An arginine on one of the target's helices is the most distinctive residue of this site: the starting binder meets it with backbone hydrogen bonds, a salt bridge and an aromatic ring. The target is a GAF domain-containing protein from Paenibacillus, possibly just one domain of it, and the design is a 72-residue minibinder. Every structure and every effect on binding described here comes from a model's prediction, and none is measured.

Target sequence: MDGGYTFAASDLQADRWREETGSDFAGIARLDEEGRLRWSALSGSTSTRTAQLTFKGARGDGFIATAIRSGRPTAYDARRASSMAGARSEPLLLAESLLAALALPCMERTGRLAGLLIFGRRSEEPYSENEIAGALAAFCQNRL

Starting binder: SLEDLSDEEFFRLFFRIFDLWEEYAERNPEAAEELEGFDFDLFMDFMEFLEEGGEIDEETFLEDFIDWLREQ

In silico complex, binder last:
Amino acid sequence: MDGGYTFAASDLQADRWREETGSDFAGIARLDEEGRLRWSALSGSTSTRTAQLTFKGARGDGFIATAIRSGRPTAYDARRASSMAGARSEPLLLAESLLAALALPCMERTGRLAGLLIFGRRSEEPYSENEIAGALAAFCQNRL
Amino acid sequence: SLEDLSDEEFFRLFFRIFDLWEEYAERNPEAAEELEGFDFDLFMDFMEFLEEGGEIDEETFLEDFIDWLREQ
Repeated sequence: MDGGYTFAASDLQADRWREETGSDFAGIARLDEEGRLRWSALSGSTSTRTAQLTFKGARGDGFIATAIRSGRPTAYDARRASSMAGARSEPLLLAESLLAALALPCMERTGRLAGLLIFGRRSEEPYSENEIAGALAAFCQNRL
Repeated sequence: SLEDLSDEEFFRLFFRIFDLWEEYAERNPEAAEELEGFDFDLFMDFMEFLEEGGEIDEETFLEDFIDWLREQ
């Protein structure tokens, strides 16, 4: 039994990363062969709908879609977002009641997207530049 | 009309349409392949379809929506 007798090792990793980033929510999504990102681990989820979400395209202007298109970290900050378009542009924000979020794309050496790390807070505390840089450094070494 | 919904109402509507889409895709895999699955952008397209006078017919409404999308 990994670190908690009731969950898989990848969920334990999501728990650790959620705590290390000071997040209320963490998710690890991996890209399948058909170009769809599917959850491999969730931590801090409060909604059964979250597990049903996948992320497949670069369509849209939400923070996850933008991270997929750009291959760069993208953050969401409810204080700066348009209230209607911002939160509703990514159903995850509504499903988990997130007011701050961070998407970290995990790139293969070829430049191909292999997965995403997604972190969220239910407080209005945005992810700072230092927090983003720290997460990139810590989690770029922990290949999906 | 979307402006009049609370976030909770919007969330429930989104997932209600998601569930209908999943049921349709199970019955019609060819059509589902063209659209790469349901997401927020497709939901907003569906809401626009309805606002432009798209009709909800219990048996054909998703097919009518898909036809409308192909014209966009």

The first step changes the binder's leucine 5 to valine, phenylalanine 11 to glutamine and glutamate 36 to asparagine. On the target, Arg88 hydrogen-bonds to the Leu5 backbone, Leu94 lies against Phe11, and Arg36 and Lys56 graze Glu36. The predicted outcome is looser binding than the starting sequence, which remains the working design. The model cannot place the variant reliably, and no single change can be blamed.

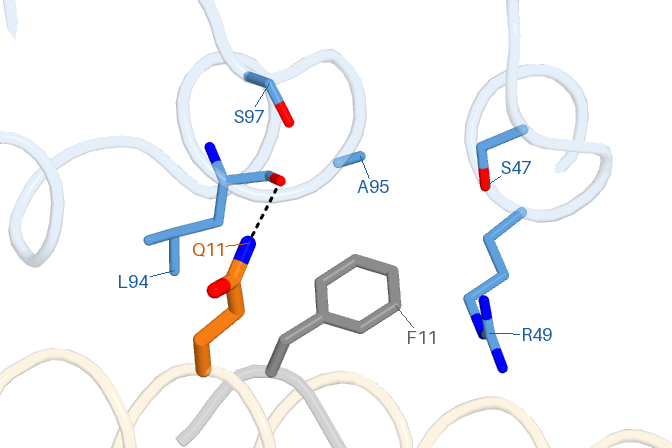
Phenylalanine 11 to glutamine near target Arg49, Leu94 and Ala95, with the old side chain gray, the new one orange and target residues blue. Each close-up shows one of several predicted models, with close polar atoms joined by dashes; a bond that most other predictions lack is treated as absent in the text.

The next step changes methionine 44 to glutamate, at a spot on the binder's second helix with no steady target contact. Predicted binding does not move, and the change is dropped. The glutamate finds no lasting partner either, which probably explains the indifference.

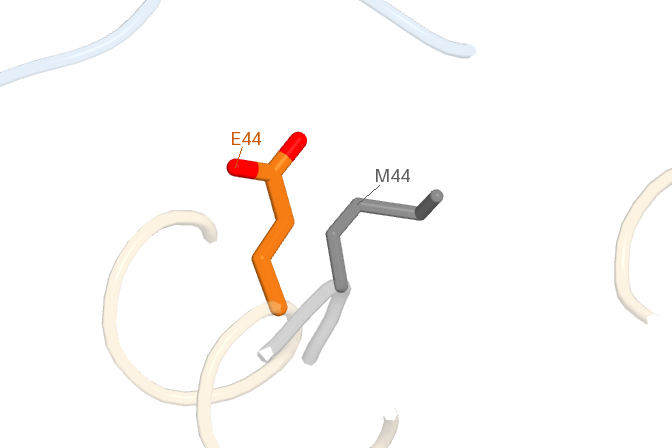
Methionine 44 to glutamate, with no target residue near enough to draw.

Leucine 35 to valine alters a binder loop residue that also lacks a steady contact. Set against the working design, this variant is a weaker predicted binder, with no dependable placement. The contacts do not explain the loss, though a beta-branched side chain might distort the loop.

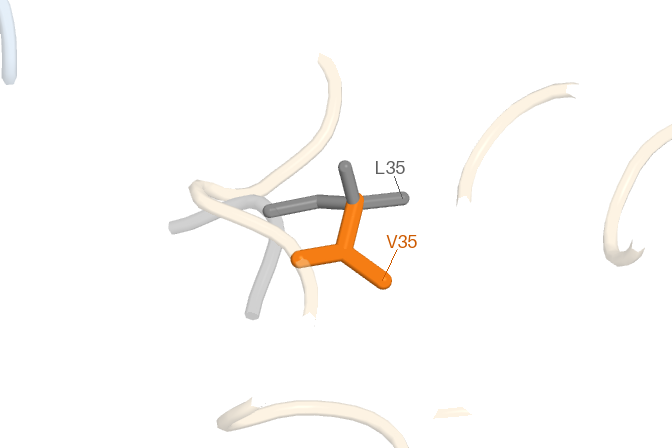
Leucine 35 to valine, laid onto the earlier pose, with no target residue in drawing range.

Glutamate 36 to glutamine removes the charge from the loop residue that brushes target Arg36 and Lys56. The model reports impaired binding and an uncertain pose. Since the two side chains are similar in size, attraction to this basic patch may matter more than the light contact suggests.

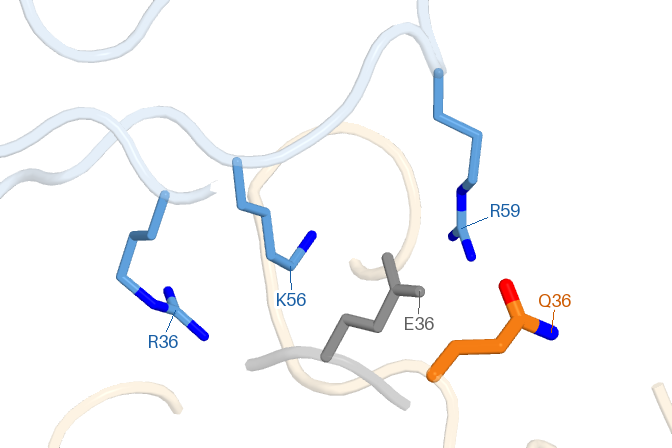
Glutamate 36 to glutamine on the earlier pose, with target Arg36, Lys56 and Arg59.

Leucine 5 to alanine shortens the loop residue whose backbone bonds to target Arg88. Per the model, binding moves downward, and no clear pose emerges. Alanine offers the same backbone groups, so the leucine side chain may help hold them in position.

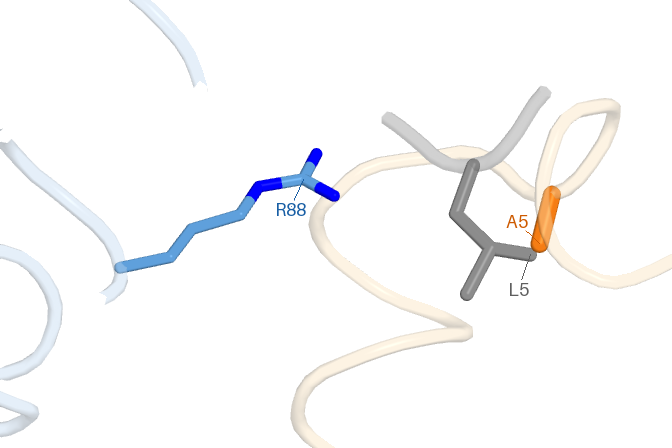
Leucine 5 to alanine on the earlier pose, beside target Arg88.

On the binder's first helix, aspartate 19 to asparagine replaces a salt-bridge partner of target Arg49. The result is a binder predicted to be looser than the working design. Its placement is unresolved, but a neutral amide is probably a poor substitute for a carboxylate facing arginine.

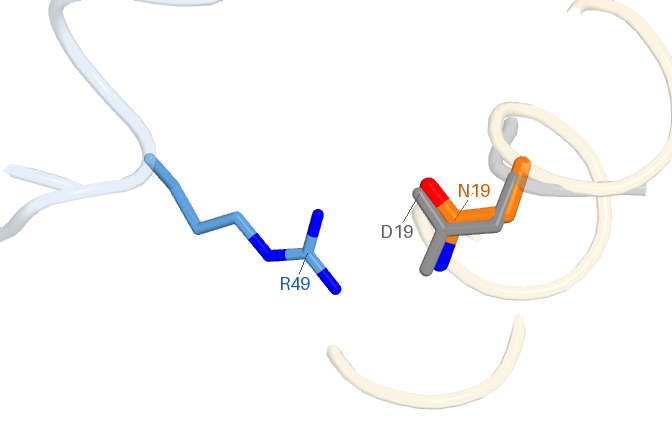
Aspartate 19 to asparagine on the earlier pose, beside target Arg49.

Another step combines phenylalanine 11 to histidine, glutamate 34 to leucine and glycine 37 to glutamine. The binder's Phe11 rests on target Leu94, its Glu34 has no steady partner, and its Gly37 skims target Arg36. Together the changes impair predicted binding and leave the pose in doubt. Poorer packing or a less flexible loop could be responsible, but the effects cannot be separated.

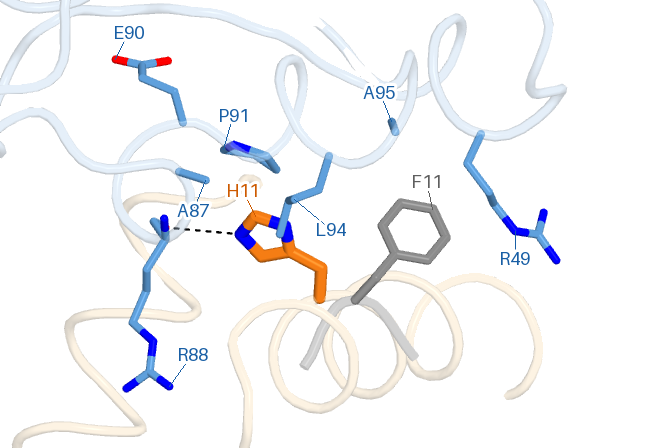
Phenylalanine 11 to histidine, with target residues including Arg88, Pro91 and Leu94.

Leucine 5 to phenylalanine, phenylalanine 10 to glutamine and phenylalanine 15 to histidine come next. The Leu5 backbone and Phe10 ring engage target Arg88, while Phe15 lies against target Arg49. Compared with the working design, the variant is a far weaker predicted binder and cannot be placed with confidence. Aromatic rings pack well along arginine side chains, so losing them is a plausible cause, although position 5 may contribute.

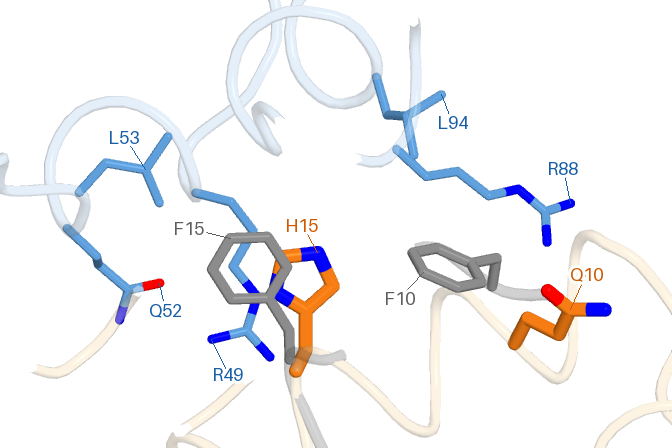
Phenylalanine 15 to histidine and phenylalanine 10 to glutamine on the earlier pose, with target Arg49, Gln52, Arg88 and Leu94.

Still on the starting sequence, phenylalanine 40 to aspartate replaces a second-helix ring that leans on target Ser89. The model reports improved binding, and the variant becomes the working design. Asp40 sits against target Phe55 and hydrogen-bonds to the backbone of Lys56 and Gly57. Nearby, the binder's Phe38 gains a backbone hydrogen bond to target Thr54, and its Asp41 trades packing on Arg59 for packing and a salt bridge with Lys56. A small carboxylate suits exposed backbone amides, and it probably lets this stretch settle along the target loop.

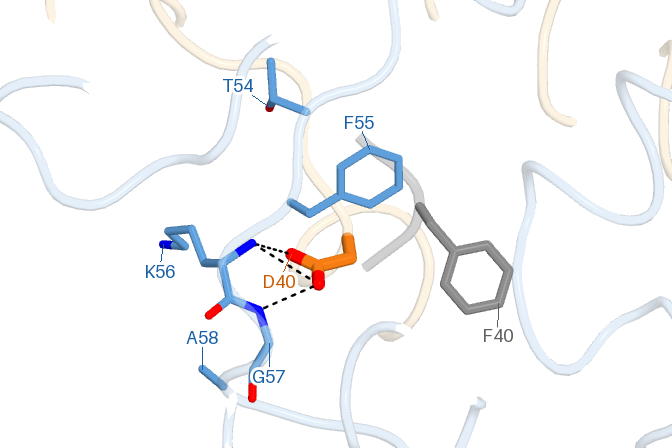
Phenylalanine 40 to aspartate beside target Thr54 through Ala58, with the old binder laid onto the new pose.

Phenylalanine 11 to arginine replaces a ring now touching target Leu94 and Ala95. Per the model, binding moves sharply upward, and the change is carried forward. Arg11 still lies against Leu94, and it hydrogen-bonds to that residue's backbone and to target Ser97. The binder's Phe14 gains packing on Leu94 and Ala95, and its Phe18 on Arg49, while its Ser6, Asp7 and Phe15 give up some contact. Arginine seems to fit because its stem preserves packing while its tip reaches polar groups.

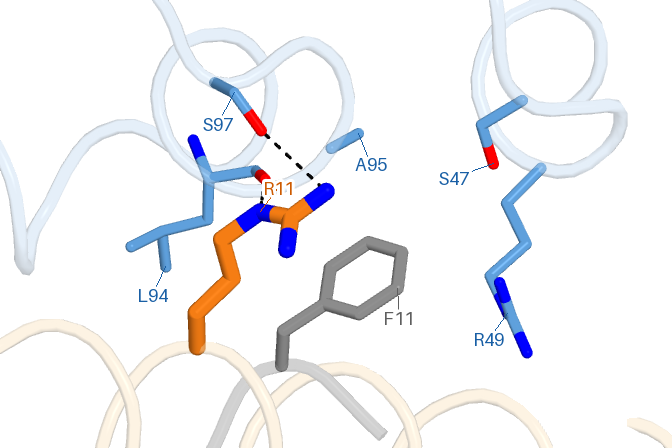
Phenylalanine 11 to arginine, with target Arg49, Leu94, Ala95 and Ser97.

The following step joins glutamate 22 to methionine, methionine 44 to glutamate and methionine 47 to lysine. Glu22 hydrogen-bonds to target Gln52, Met44 now touches target Arg59, Gly60 and Ser89, and Met47 has no steady partner. The predicted outcome is tighter binding, and all three enter the working design. Met22 packs against Gln52, Glu44 lies against Arg59 and Gly60, and Lys47 hydrogen-bonds to the backbone of target Arg88. That arginine also regains a backbone bond from the binder's Ser6 and gains packing from its Phe43. Fuller engagement of Arg88 may help, as may an acid near Arg59, but this step isolates neither.

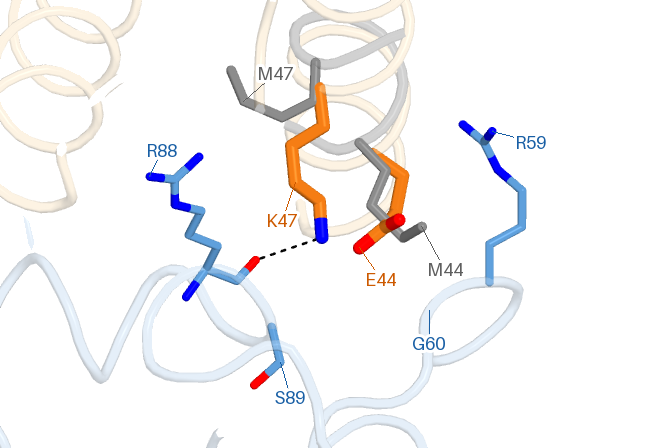
Methionine 44 to glutamate and methionine 47 to lysine, with target Arg59, Gly60, Arg88 and Ser89.

Arginine 11 to methionine replaces the side chain that both covers target Leu94 and bonds to its backbone. The change leaves predicted binding about where it is, so Arg11 stays. Methionine keeps the packing without the hydrogen bond, suggesting that a long, flexible side chain is enough in this setting.

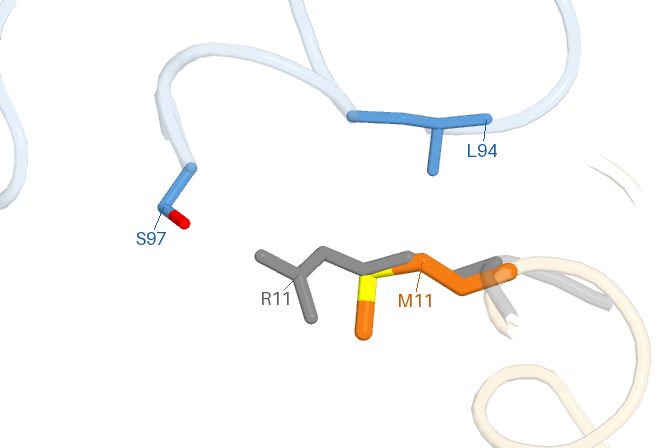
Arginine 11 to methionine, with target Leu94 and Ser97.

Lysine 47 to glutamate reverses the charge of a residue bonded to the backbone of target Arg88. Set against the working design, the variant is a weaker predicted binder. Glu47 only grazes Arg88, and the binder's Glu48 loses its salt bridge to target Arg59. A carboxylate cannot donate a hydrogen bond to a backbone carbonyl, which may account for the loss.

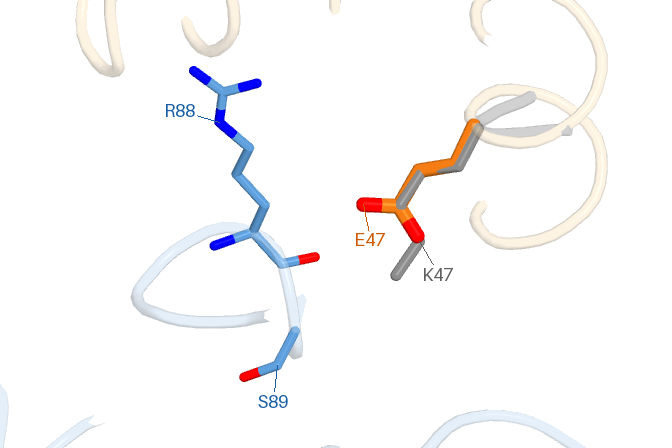
Lysine 47 to glutamate, with target Arg88 and Ser89.

With Lys47 retained, a step changes aspartate 7 to serine, phenylalanine 10 to valine and aspartate 19 to histidine. The aspartates form salt bridges with target Arg88 and Arg49 respectively, and Phe10 contacts target Arg88 and Leu94. The model reports greatly impaired binding, with no trustworthy pose. Removing charge pairing and aromatic packing together probably undermines the first helix's hold, though the shares are unknown.

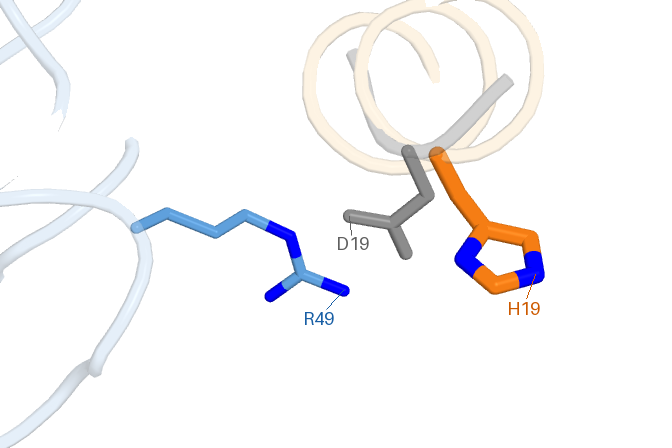
Aspartate 19 to histidine on the earlier pose, beside target Arg49.

Lysine 47 to phenylalanine puts a ring in place of the amine that reaches the backbone of target Arg88. Per the model, binding moves downward, and lysine stays. Phe47 makes no steady contact, and the binder's Phe15, Phe43 and Glu44 lose packing on target Leu94, Glu90 and Gly60 respectively. Since both an acid and a ring fall short, lysine's hydrogen-bond donor or positive charge probably matters here.

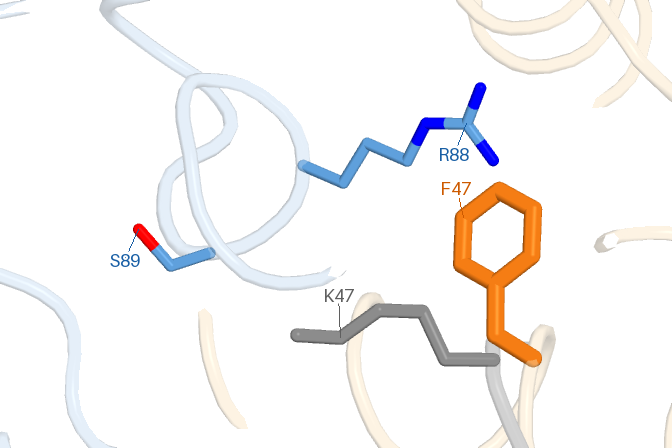
Lysine 47 to phenylalanine, with target Arg88 and Ser89.

Phenylalanine 15 to glutamate replaces a ring resting on target Arg49, Leu94 and Ala95. The predicted outcome is on par with the working design, which keeps Phe15. Glu15 still lies against Arg49 and adds a salt bridge to it, perhaps offsetting the lost hydrophobic contact.

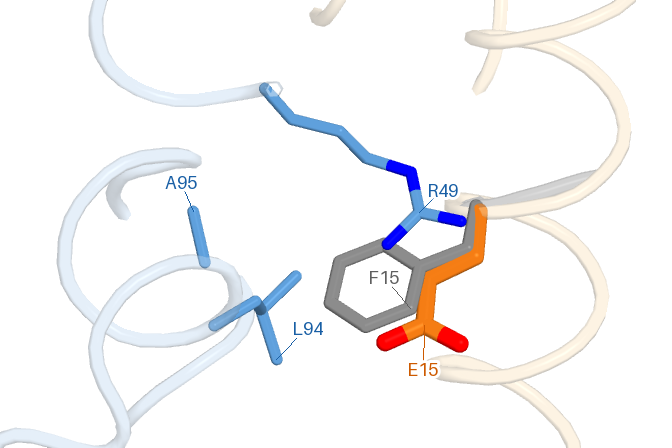
Phenylalanine 15 to glutamate, with target Arg49, Leu94 and Ala95.

The best design overall carries phenylalanine 11 to arginine, glutamate 22 to methionine, phenylalanine 40 to aspartate, methionine 44 to glutamate and methionine 47 to lysine. It is predicted to bind far better than the start, through a confidently modelled interface.

Final binder: SLEDLSDEEFRRLFFRIFDLWMEYAERNPEAAEELEGFDDDLFEDFKEFLEEGGEIDEETFLEDFIDWLREQ

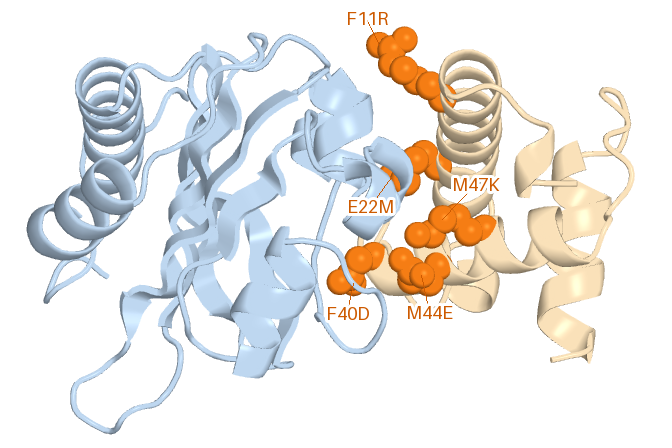
The final complex, with the target pale blue, the binder pale orange and side chains that differ from the start as orange spheres.

The predictions favor a binder that pairs this target's basic side chains with acids and hydrogen-bonds to its exposed backbone. Along the target loop from Thr54 to Gly60, they favor a small acid over a ring at binder position 40, with acidic neighbors facing target Arg36, Lys56 and Arg59. Around target Arg88, the modelled interface rests on the binder's N-terminal backbone, Asp7, the rings of Phe10 and Phe43, and a donor such as lysine at 47. Over target Leu94, position 11 does best with a long, flexible side chain, arginine or methionine, alongside Phe14. Target Arg49 calls for an acid at binder position 19, while position 15 accepts either phenylalanine or glutamate. The predictions disfavor neutralizing the binder's Asp19 or Glu36, shortening its Leu5 or Leu35, placing an acid or a ring at 47, and stripping several partners from the target's arginines at once.